A nanobody against a phage tail assembly chaperone

An aspartate on the face of a helix lies at the centre of the site examined here, on a phage tail assembly chaperone from Pelagibacterium sp. Other acidic residues surround it, and a proline-containing loop runs alongside. The binder is a nanobody, numbered sequentially along its chain. All structures and changes in binding are computed, and none has been confirmed by measurement.

Target sequence: MTWTPDPSIIITAEQKAGAQQEHAWATLRAERDRLFEETRWLVERHTEELLLGRATTLSASEYADLLAYRQDLRDLPENTIDAAEVVWPEKPEV

Starting nanobody: QVQLVETGGGLVQPGGSLRLSCTASGFTVEHYAMTWYRQAPGKQRELVAVIWSFYSNPNYTDSVRGRFTISRDNTKNMVYLQMNSLKPEDTAVYYCNVSGGDSWGQGTQVTVSS

This is the structural model for those sequences.
């Protein structure tokens, strides 16, 4: 009686690299979502200030920078070549 | 209507340099992430370089890192790709785009051949 390993339980280097890549993409999306949510209150404040007719805390230029940053976060997965070496958009000073 | 016009391609020898230009119309490039792609014959269009809307570190595909530099001039509504130390594998049609955009220009042919 001879025994050979079941090939279905052997993890290849290719399968391990694929799992690491999927983890890196999941990590990227989770951090992107966190940064996106972290800045939501700034949008809400600006919108409320405008609706109330108050002077806004952010200038129009600062608010445009914030919105551009938030859009870069939305587009980050499609603009990332290697999820292991992410280049993050820089958050503007607001 | 969004339009993108790529220029500056040509025939160069290995080790040479070219500077590609992208003129955008129908939107202002300020506050938009801008990209360069390339498409070699028989291949899918691939992402080469990204410059974020807020001037931060650009991103590059590994094969061009250290050789190519993406930049923008918001006052001229233009994006550039400086290509140094060109190799035969850089031969392709190069396209610029705005992130998320589905309007493509004609592209500019870069041919690196001895």
């Amino acid at each position: 009686m001879t025994w050979t390993p079941d090939p279905s339980i052997i993890i290849t280097a290719e399968q391990k690299a694929g799992a690491q890549q999927e983890h890196a993409w999941a990590t990227l999306r989770a951090e992107r979502d966190r940064l996106f949510e972290e800045t939501r209150w700034l949008v809400e404040r600006h919108t409320e200030e405008l609706l109330l007719g108050r002077a806004t805390t952010l200038s129009a230029s600062e608010y445009a920078d914030l919105l551009a940053y938030r859009q870069d976060l939305r587009d980050l997965p499609e603009n990332t070549i290697d999820a292991a070496e992410v280049v993050w958009p820089e958050k503007p000073e607001v | 209507q969004v339009q993108l016009v790529e220029t500056g391609g040509g025939l160069v020898q290995p080790g040479g340099s070219l500077r590609l230009s992208c003129t955008a119309s129908g939107f202002t490039v300020e506050h938009y992430a801008m990209t360069w792609y390339r498409q070699a014959p028989g291949k899918q269009r691939e992402l080469v370089a990204v410059i974020w809307s807020f001037y931060s570190n650009p991103n590059y595909t590994d094969s061009v890192r250290g050789r190519f530099t993406i930049s923008r001039d918001n006052t001229k509504n233009m994006v550039y790709l400086q290509m140094n130390s060109l190799k035969p594998e850089d031969t392709a049609v190069y396209y610029c785009n705005v992130s998320g955009g589905d309007s493509w220009g004609q592209g500019t042919q870069v041919t690196v051949s001895s």

In the starting model, the nanobody's CDR2 loop spans the target's helix and loop, flanked by CDR1 and CDR3, while framework residues L47 and T61 rest on target I81. This design is the initial running best. Substitutions always belong to the binder, and the residues they touch belong to the target.

The first variant is S53T+F54M+G100L. In CDR2, S53 hydrogen-bonds to the central aspartate, D72, through both side chain and backbone, and F54 lies against D65 and P92. In CDR3, the backbone of G100 bonds to E78. The change is predicted to hurt binding severely. No reliable complex emerges, so any explanation is tentative: threonine keeps the hydroxyl, but its added methyl may crowd D72.

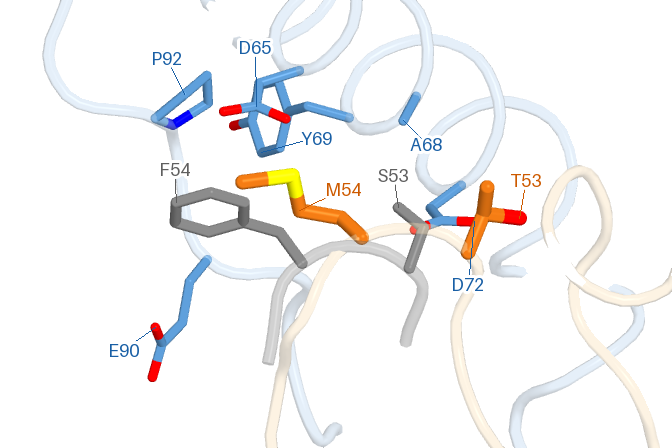
F54M and S53T near target D65, D72 and P92, with old side chains gray, new ones orange and target residues blue. Only one of the repeated predictions is pictured each time, with dashes for its possible hydrogen bonds; the description keeps to bonds found in a majority of the models.

V50H+S53R+S56M alters three CDR2 residues, which contact N79, D72 and E90 respectively. With these substitutions, the modelled binder may well bind far less avidly. It finds no convincing position on the target. Arginine complements D72 in charge, but is probably too long for a place where the backbone itself meets the carboxylate.

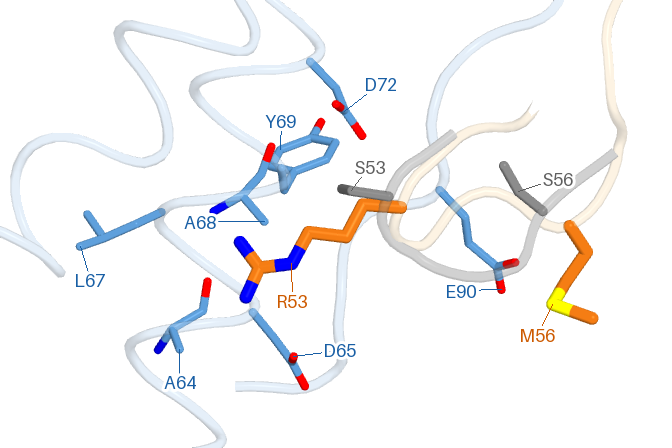
S53R and S56M, overlaid on the earlier pose, near target Y69, D72 and E90.

V50Y+F54D+N57Y+N59Q replaces the valine against N79, the ring against D65 and P92, and the asparagines beside V87, of which N59 makes the firmer contact. According to the prediction, this variant binds far worse than the running best. Its placement is unresolved. One plausible cost is that D54 brings negative charge toward target D65 while giving up a flat packing surface.

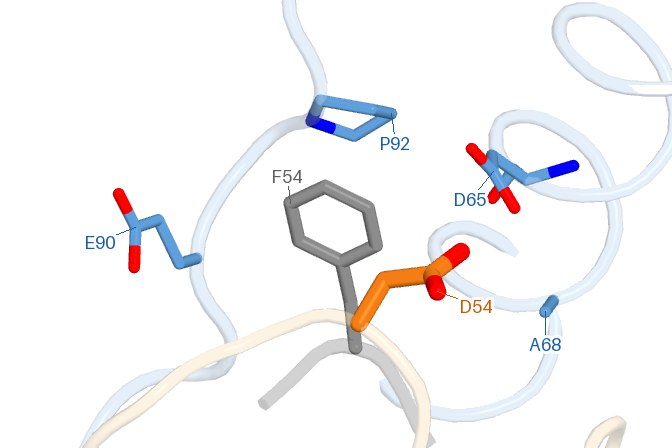
F54D, overlaid on the earlier pose, near target D65, E90 and P92.

V50K+S53G+S56G+S99R revisits the contacts with N79, D72 and E90, and also replaces CDR3's S99, which hydrogen-bonds to D75 and N79. The variant shows reduced binding in the model. K50 still meets N79, but G53 only grazes D72, and G56 and R99 make no lasting contact. The nanobody shifts: W52 gains D75 and F54 gains A68 and Q71, while H31 leaves A68, L47 leaves N79, and W52 loses its hydrogen bond to the V87 backbone. The serines' short polar links may help hold the original alignment.

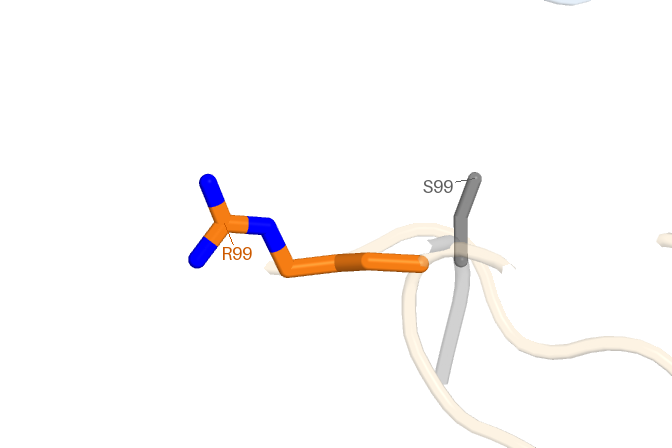
S99R, with the old binder overlaid on the new pose and no target residue near enough to draw.

T35L+W52V+S53N changes a CDR1 threonine that brushes N79, the serine on D72, and W52, which packs against D72, L76, N79 and P89 and bonds to the V87 backbone. Under these substitutions, predicted affinity goes down sharply. The complex cannot be placed with confidence. Valine has neither the breadth to bridge helix and loop nor a side-chain hydrogen-bond donor, which may account for much of the loss.

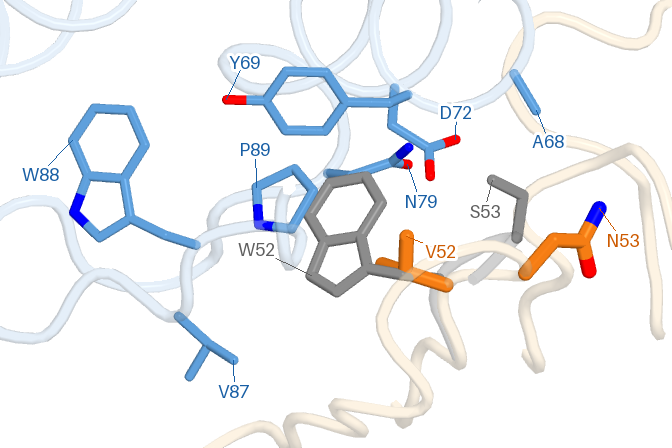
W52V and S53N, overlaid on the earlier pose, near target D72, N79, V87 and P89.

T35H+W52L+S53M acts on the same positions, beside N79, across the helix and loop, and on D72. Computed scoring places it far below the running best. Again there is no dependable arrangement. Leucine and methionine offer hydrophobic surface, but presumably cannot make up for the indole NH and the serine hydroxyl.

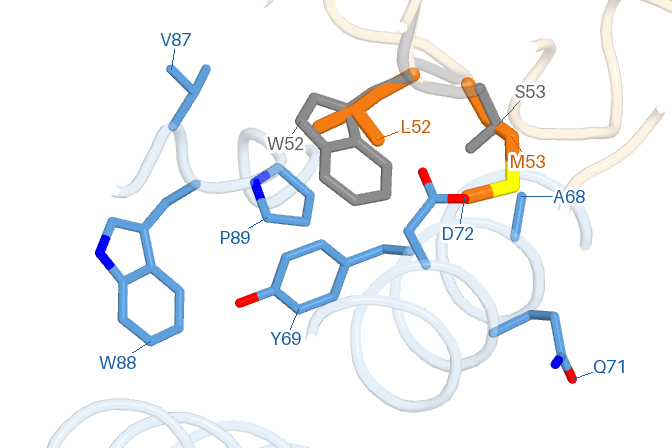
W52L and S53M, overlaid on the earlier pose, near target D72, V87 and P89.

V50H+N59M+S99L exchanges the residues packed on N79 and V87, along with the serine bonded to D75 and N79. The change is expected to hurt binding badly. No settled complex results. Both V50 and S99 grow larger, so crowding around N79 is a possible cause, as is the missing hydroxyl.

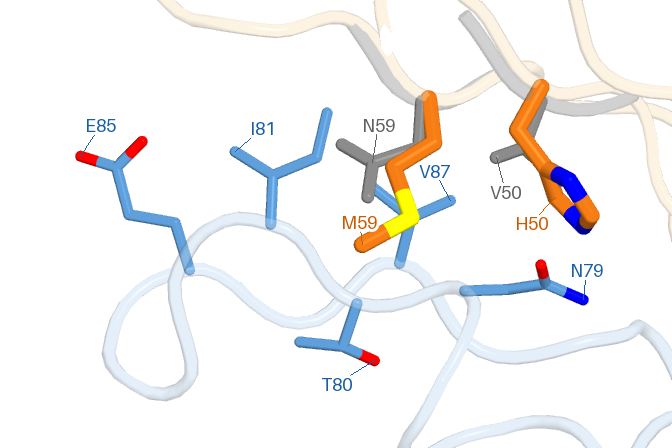
N59M and V50H, overlaid on the earlier pose, near target N79, I81 and V87.

H31Y+F54G+G101N involves CDR1's H31, which packs on A64 and A68 and hydrogen-bonds to D65, the F54 ring on D65 and P92, and a CDR3 glycine with no steady contact. With this set, the binder is predicted to bind less avidly. Y31 merely brushes Q71, the G54 backbone bonds to D72, and N101 stays clear. Elsewhere Y32 meets Q71, the A33 backbone bonds to D75, Y55 bonds to D65, and D62 moves away from the like charge of D82. W52, however, loses V87 and P89, suggesting that the ring at 54 helps keep CDR2 seated against the target loop.

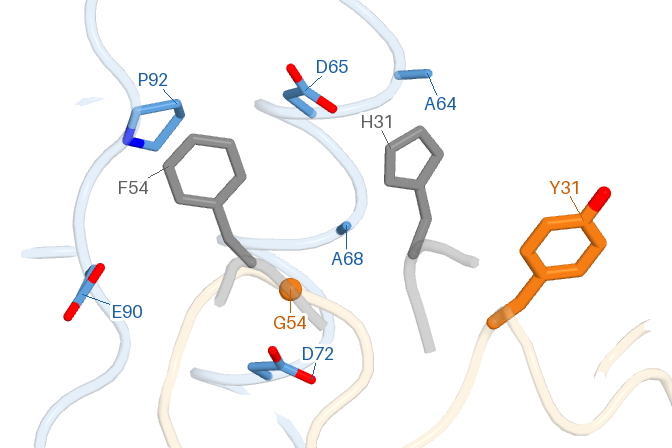
F54G and H31Y near target A64, D65, A68, D72 and P92.

A33P+T35Y+S99N changes two CDR1 residues that lightly touch N79, with A33 also grazing D72, and the serine on D75 and N79. The prediction has this variant binding far worse than the running best. It yields no trustworthy pose. Proline may distort the backbone, and tyrosine or asparagine may overfill the space near N79.

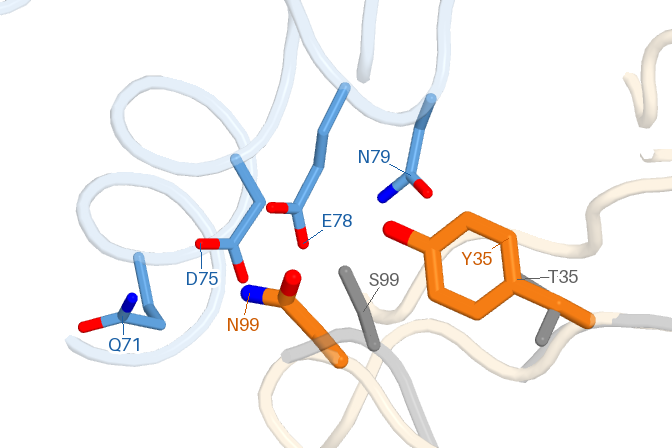
S99N and T35Y, overlaid on the earlier pose, near target D75, E78 and N79.

H31Q+N59F+S99I+G100T touches all three loops: H31 on A64, D65 and A68, N59 on V87, and the CDR3 pair bonded to D75, E78 and N79. The variant shows greatly reduced binding in the calculation. Its position on the target is uncertain. Isoleucine cannot reproduce the hydroxyl bonds of S99, though the other substitutions may contribute as much.

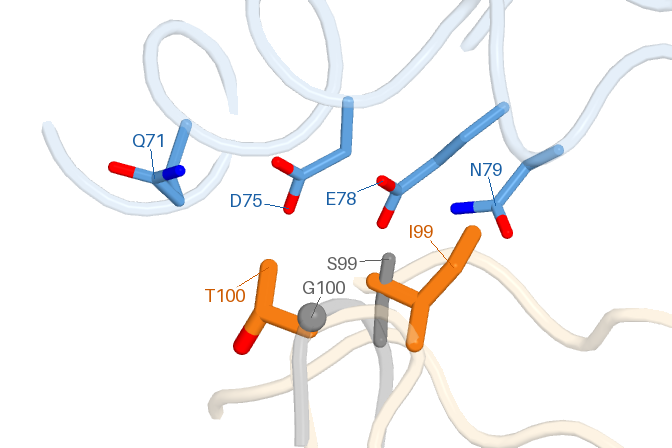
S99I and G100T, overlaid on the earlier pose, near target D75, E78 and N79.

W52S+F54V+N59S replaces the CDR2 side chains covering L76 and P89, D65 and P92, and V87. Under this combination, modelled affinity falls steeply. No clear binding mode remains. All three side chains shrink, probably leaving too little surface against the target's loop.

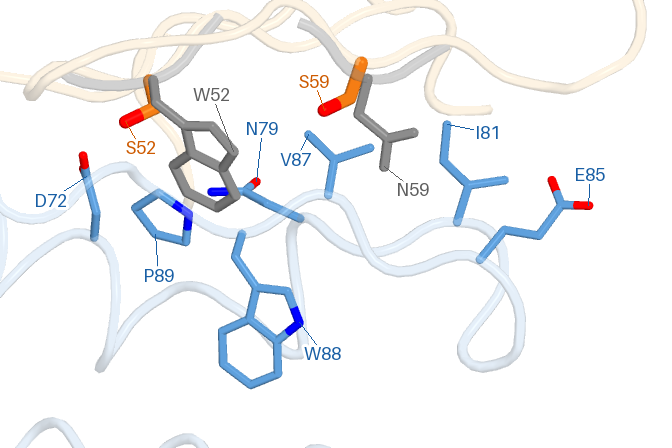
W52S and N59S, overlaid on the earlier pose, near target D72, V87 and P89.

V50F+W52N+S53W+S99T alters the central group of residues around D72, D75 and N79. Computed scoring puts it well below the running best, by a large margin. The model offers no firm placement. Aromatic rings at 50 and 53 seem unable to stand in for the one at 52, perhaps because they point into tighter spaces.

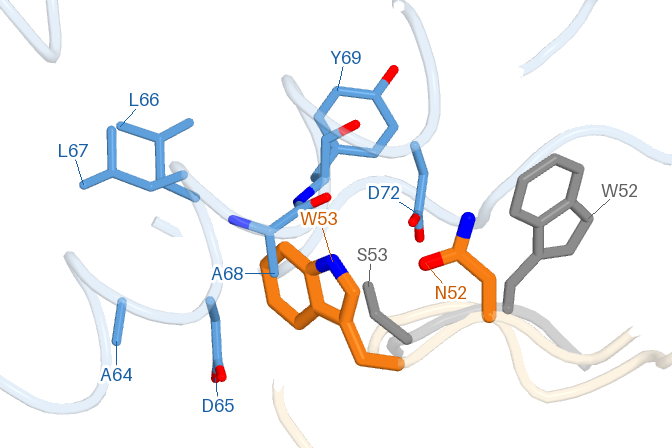
W52N and S53W, overlaid on the earlier pose, near target A68, Y69 and D72.

H31Y+Y32V+N57A changes the histidine on A64, D65 and A68, a neighbouring tyrosine without steady contact, and an asparagine that grazes V87. The change is predicted to hurt binding greatly. No credible complex forms. The contacts do not explain so large a loss, since two of these residues hardly engage the target.

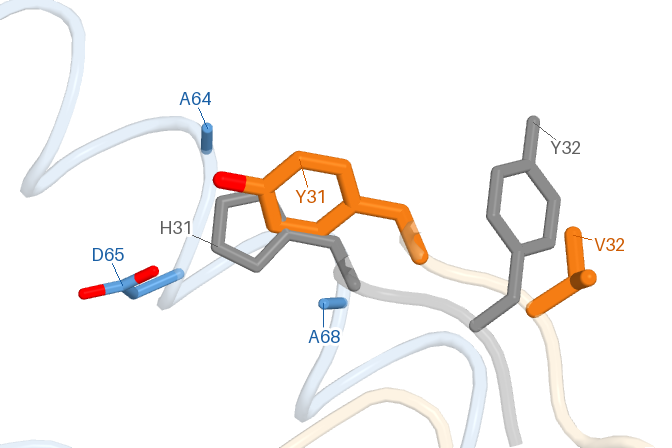
H31Y and Y32V near target A64, D65 and A68.

E30R+H31Y+F54Y combines a CDR1 glutamate that makes no steady contact with the same histidine and the ring on D65 and P92. With these substitutions, the modelled binder may well bind more avidly. R30 forms a salt bridge with D65, Y31 covers A64 and A68 without the former hydrogen bond, and Y54 preserves the packing on D65 and P92. Binder D62 also no longer lies close to D82. Reversing a negative charge beside an acidic surface is the likeliest benefit, although it is not tested alone. All three substitutions pass into the new running best.

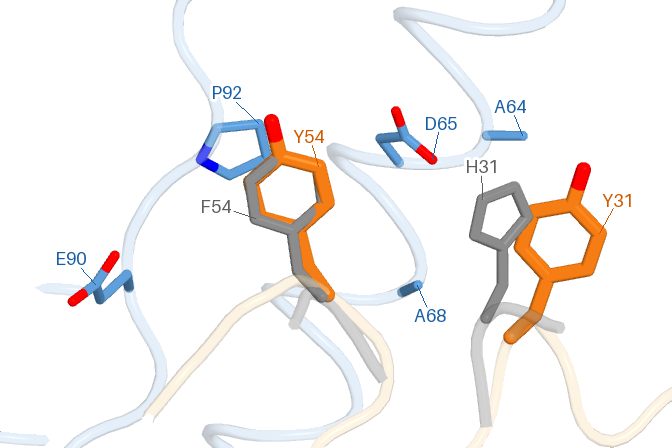
F54Y and H31Y near target A64, D65, A68 and P92.

R30T+Y31F+S99G changes the arginine paired with D65, the ring on A64 and A68, and the serine that now packs on D75 and bonds to N79. According to the prediction, it binds worse than the running best. F31 keeps the alanine contacts, but T30 disengages, G99 only skims E78 and N79, and the G100 backbone loses E78. A new Y54 backbone bond to D72 and Y55 packing on E90 apparently do not repay the lost polar links.

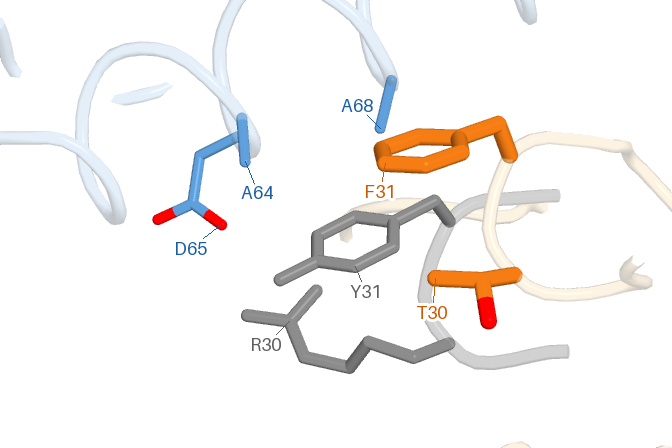
Y31F and R30T near target A64, D65 and A68.

Y54S+Y55H+N57R+N59D lies wholly in CDR2, where Y54 packs on D65 and P92, Y55 brushes E90, N57 grazes V87 and N59 rests on it. The variant shows weaker predicted binding. S54 hydrogen-bonds to D72 and D59 packs on I81 and V87, while H55 only skims D65 and E90, and R57 skims V87. W52 loses V87 and P89, as it does with glycine at 54, which again suggests that the ring supports its neighbour.

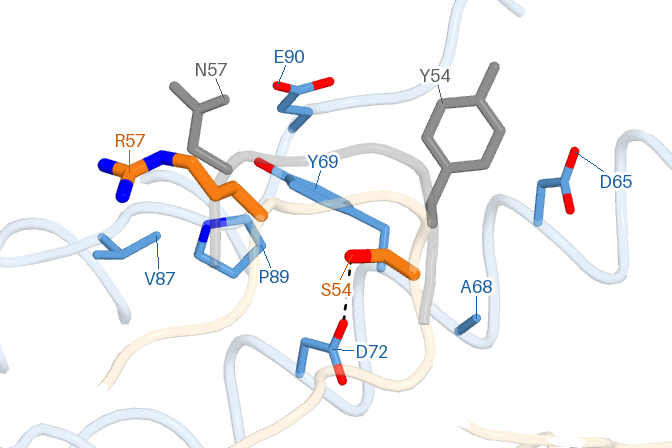
Y54S and N57R near target D65, D72, V87 and P89.

Y32V+N57R+P58T+G100R replaces a tyrosine now brushing D72, two residues lightly touching V87, and the glycine whose backbone bonds to E78. Under these substitutions, predicted affinity goes up. R57 packs on V87 and E90, bonds to the W88 backbone and forms a salt bridge with E90, which Y55 now also packs against. R100 keeps the E78 bond, lies along D75 in a salt bridge, and bonds to the R74 backbone. V32 and T58 remain marginal. The arginines probably supply the gain by reaching exposed carboxylates, though R57 makes no such link in the S54 variant and so seems to depend on its surroundings. This becomes the running best, with all four substitutions retained.

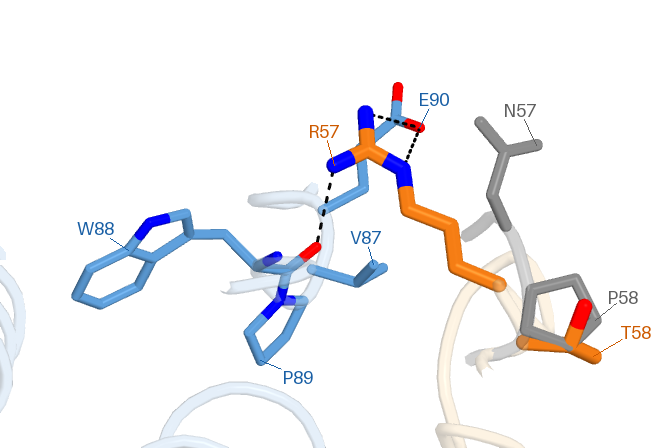
N57R and P58T near target V87, W88 and E90.

Y31F+A33T+S53F+Y54K alters the ring on A64 and A68, the alanine near D72 and N79, the serine bonded to D72, and the tyrosine now against D65, K91 and P92. Computed scoring places it far below the running best. No reliable pose is found. Phenylalanine at 53 cannot hydrogen-bond through its side chain and may crowd the helix, while lysine at 54 removes the ring and could repel K91.

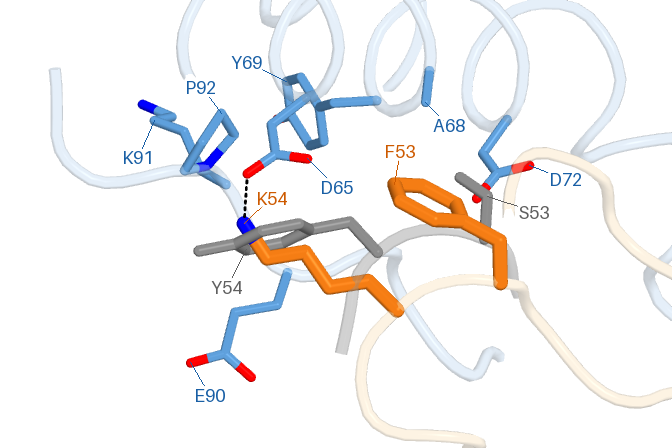
S53F and Y54K, overlaid on the earlier pose, near target D65, D72, K91 and P92.

The best design overall carries E30R+H31Y+Y32V+F54Y+N57R+P58T+G100R. It is predicted to bind far better than the starting nanobody, with moderate confidence in the modelled interface.

Final nanobody: QVQLVETGGGLVQPGGSLRLSCTASGFTVRYVAMTWYRQAPGKQRELVAVIWSYYSRTNYTDSVRGRFTISRDNTKNMVYLQMNSLKPEDTAVYYCNVSRGDSWGQGTQVTVSS

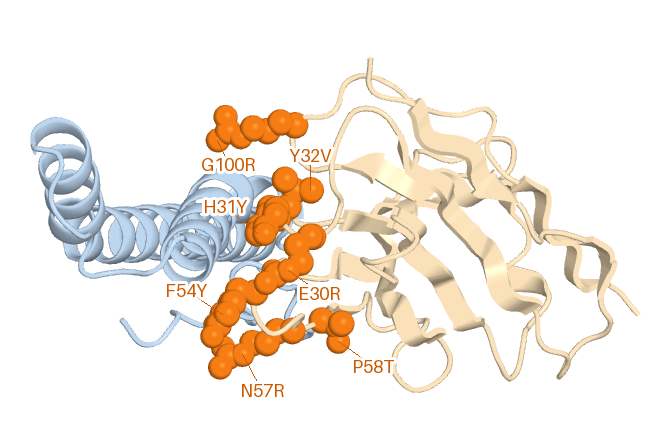
The whole final complex, with the target pale blue, the binder pale orange and side chains that differ from the start as orange spheres.

For this target, the predictions favor a closely fitted centre with positive charge around it. The centre wants tryptophan at binder position 52 to bridge helix and loop, small hydroxyl-bearing serines at 53 and 99 for target D72 and N79, and a compact valine at 50. Rings suit position 31, over A64 and A68, and position 54, against D65 and P92, while N59, L47 and T61 cover V87 and I81. At the rim, the models favor arginines at 30, 57 and 100, reaching target D65, E90 and D75. They argue against replacing W52, removing the ring at 54, or putting bulk at 50, 53 or 99, even when it carries a complementary charge. Because every variant combines substitutions, these preferences remain inferences about the individual positions.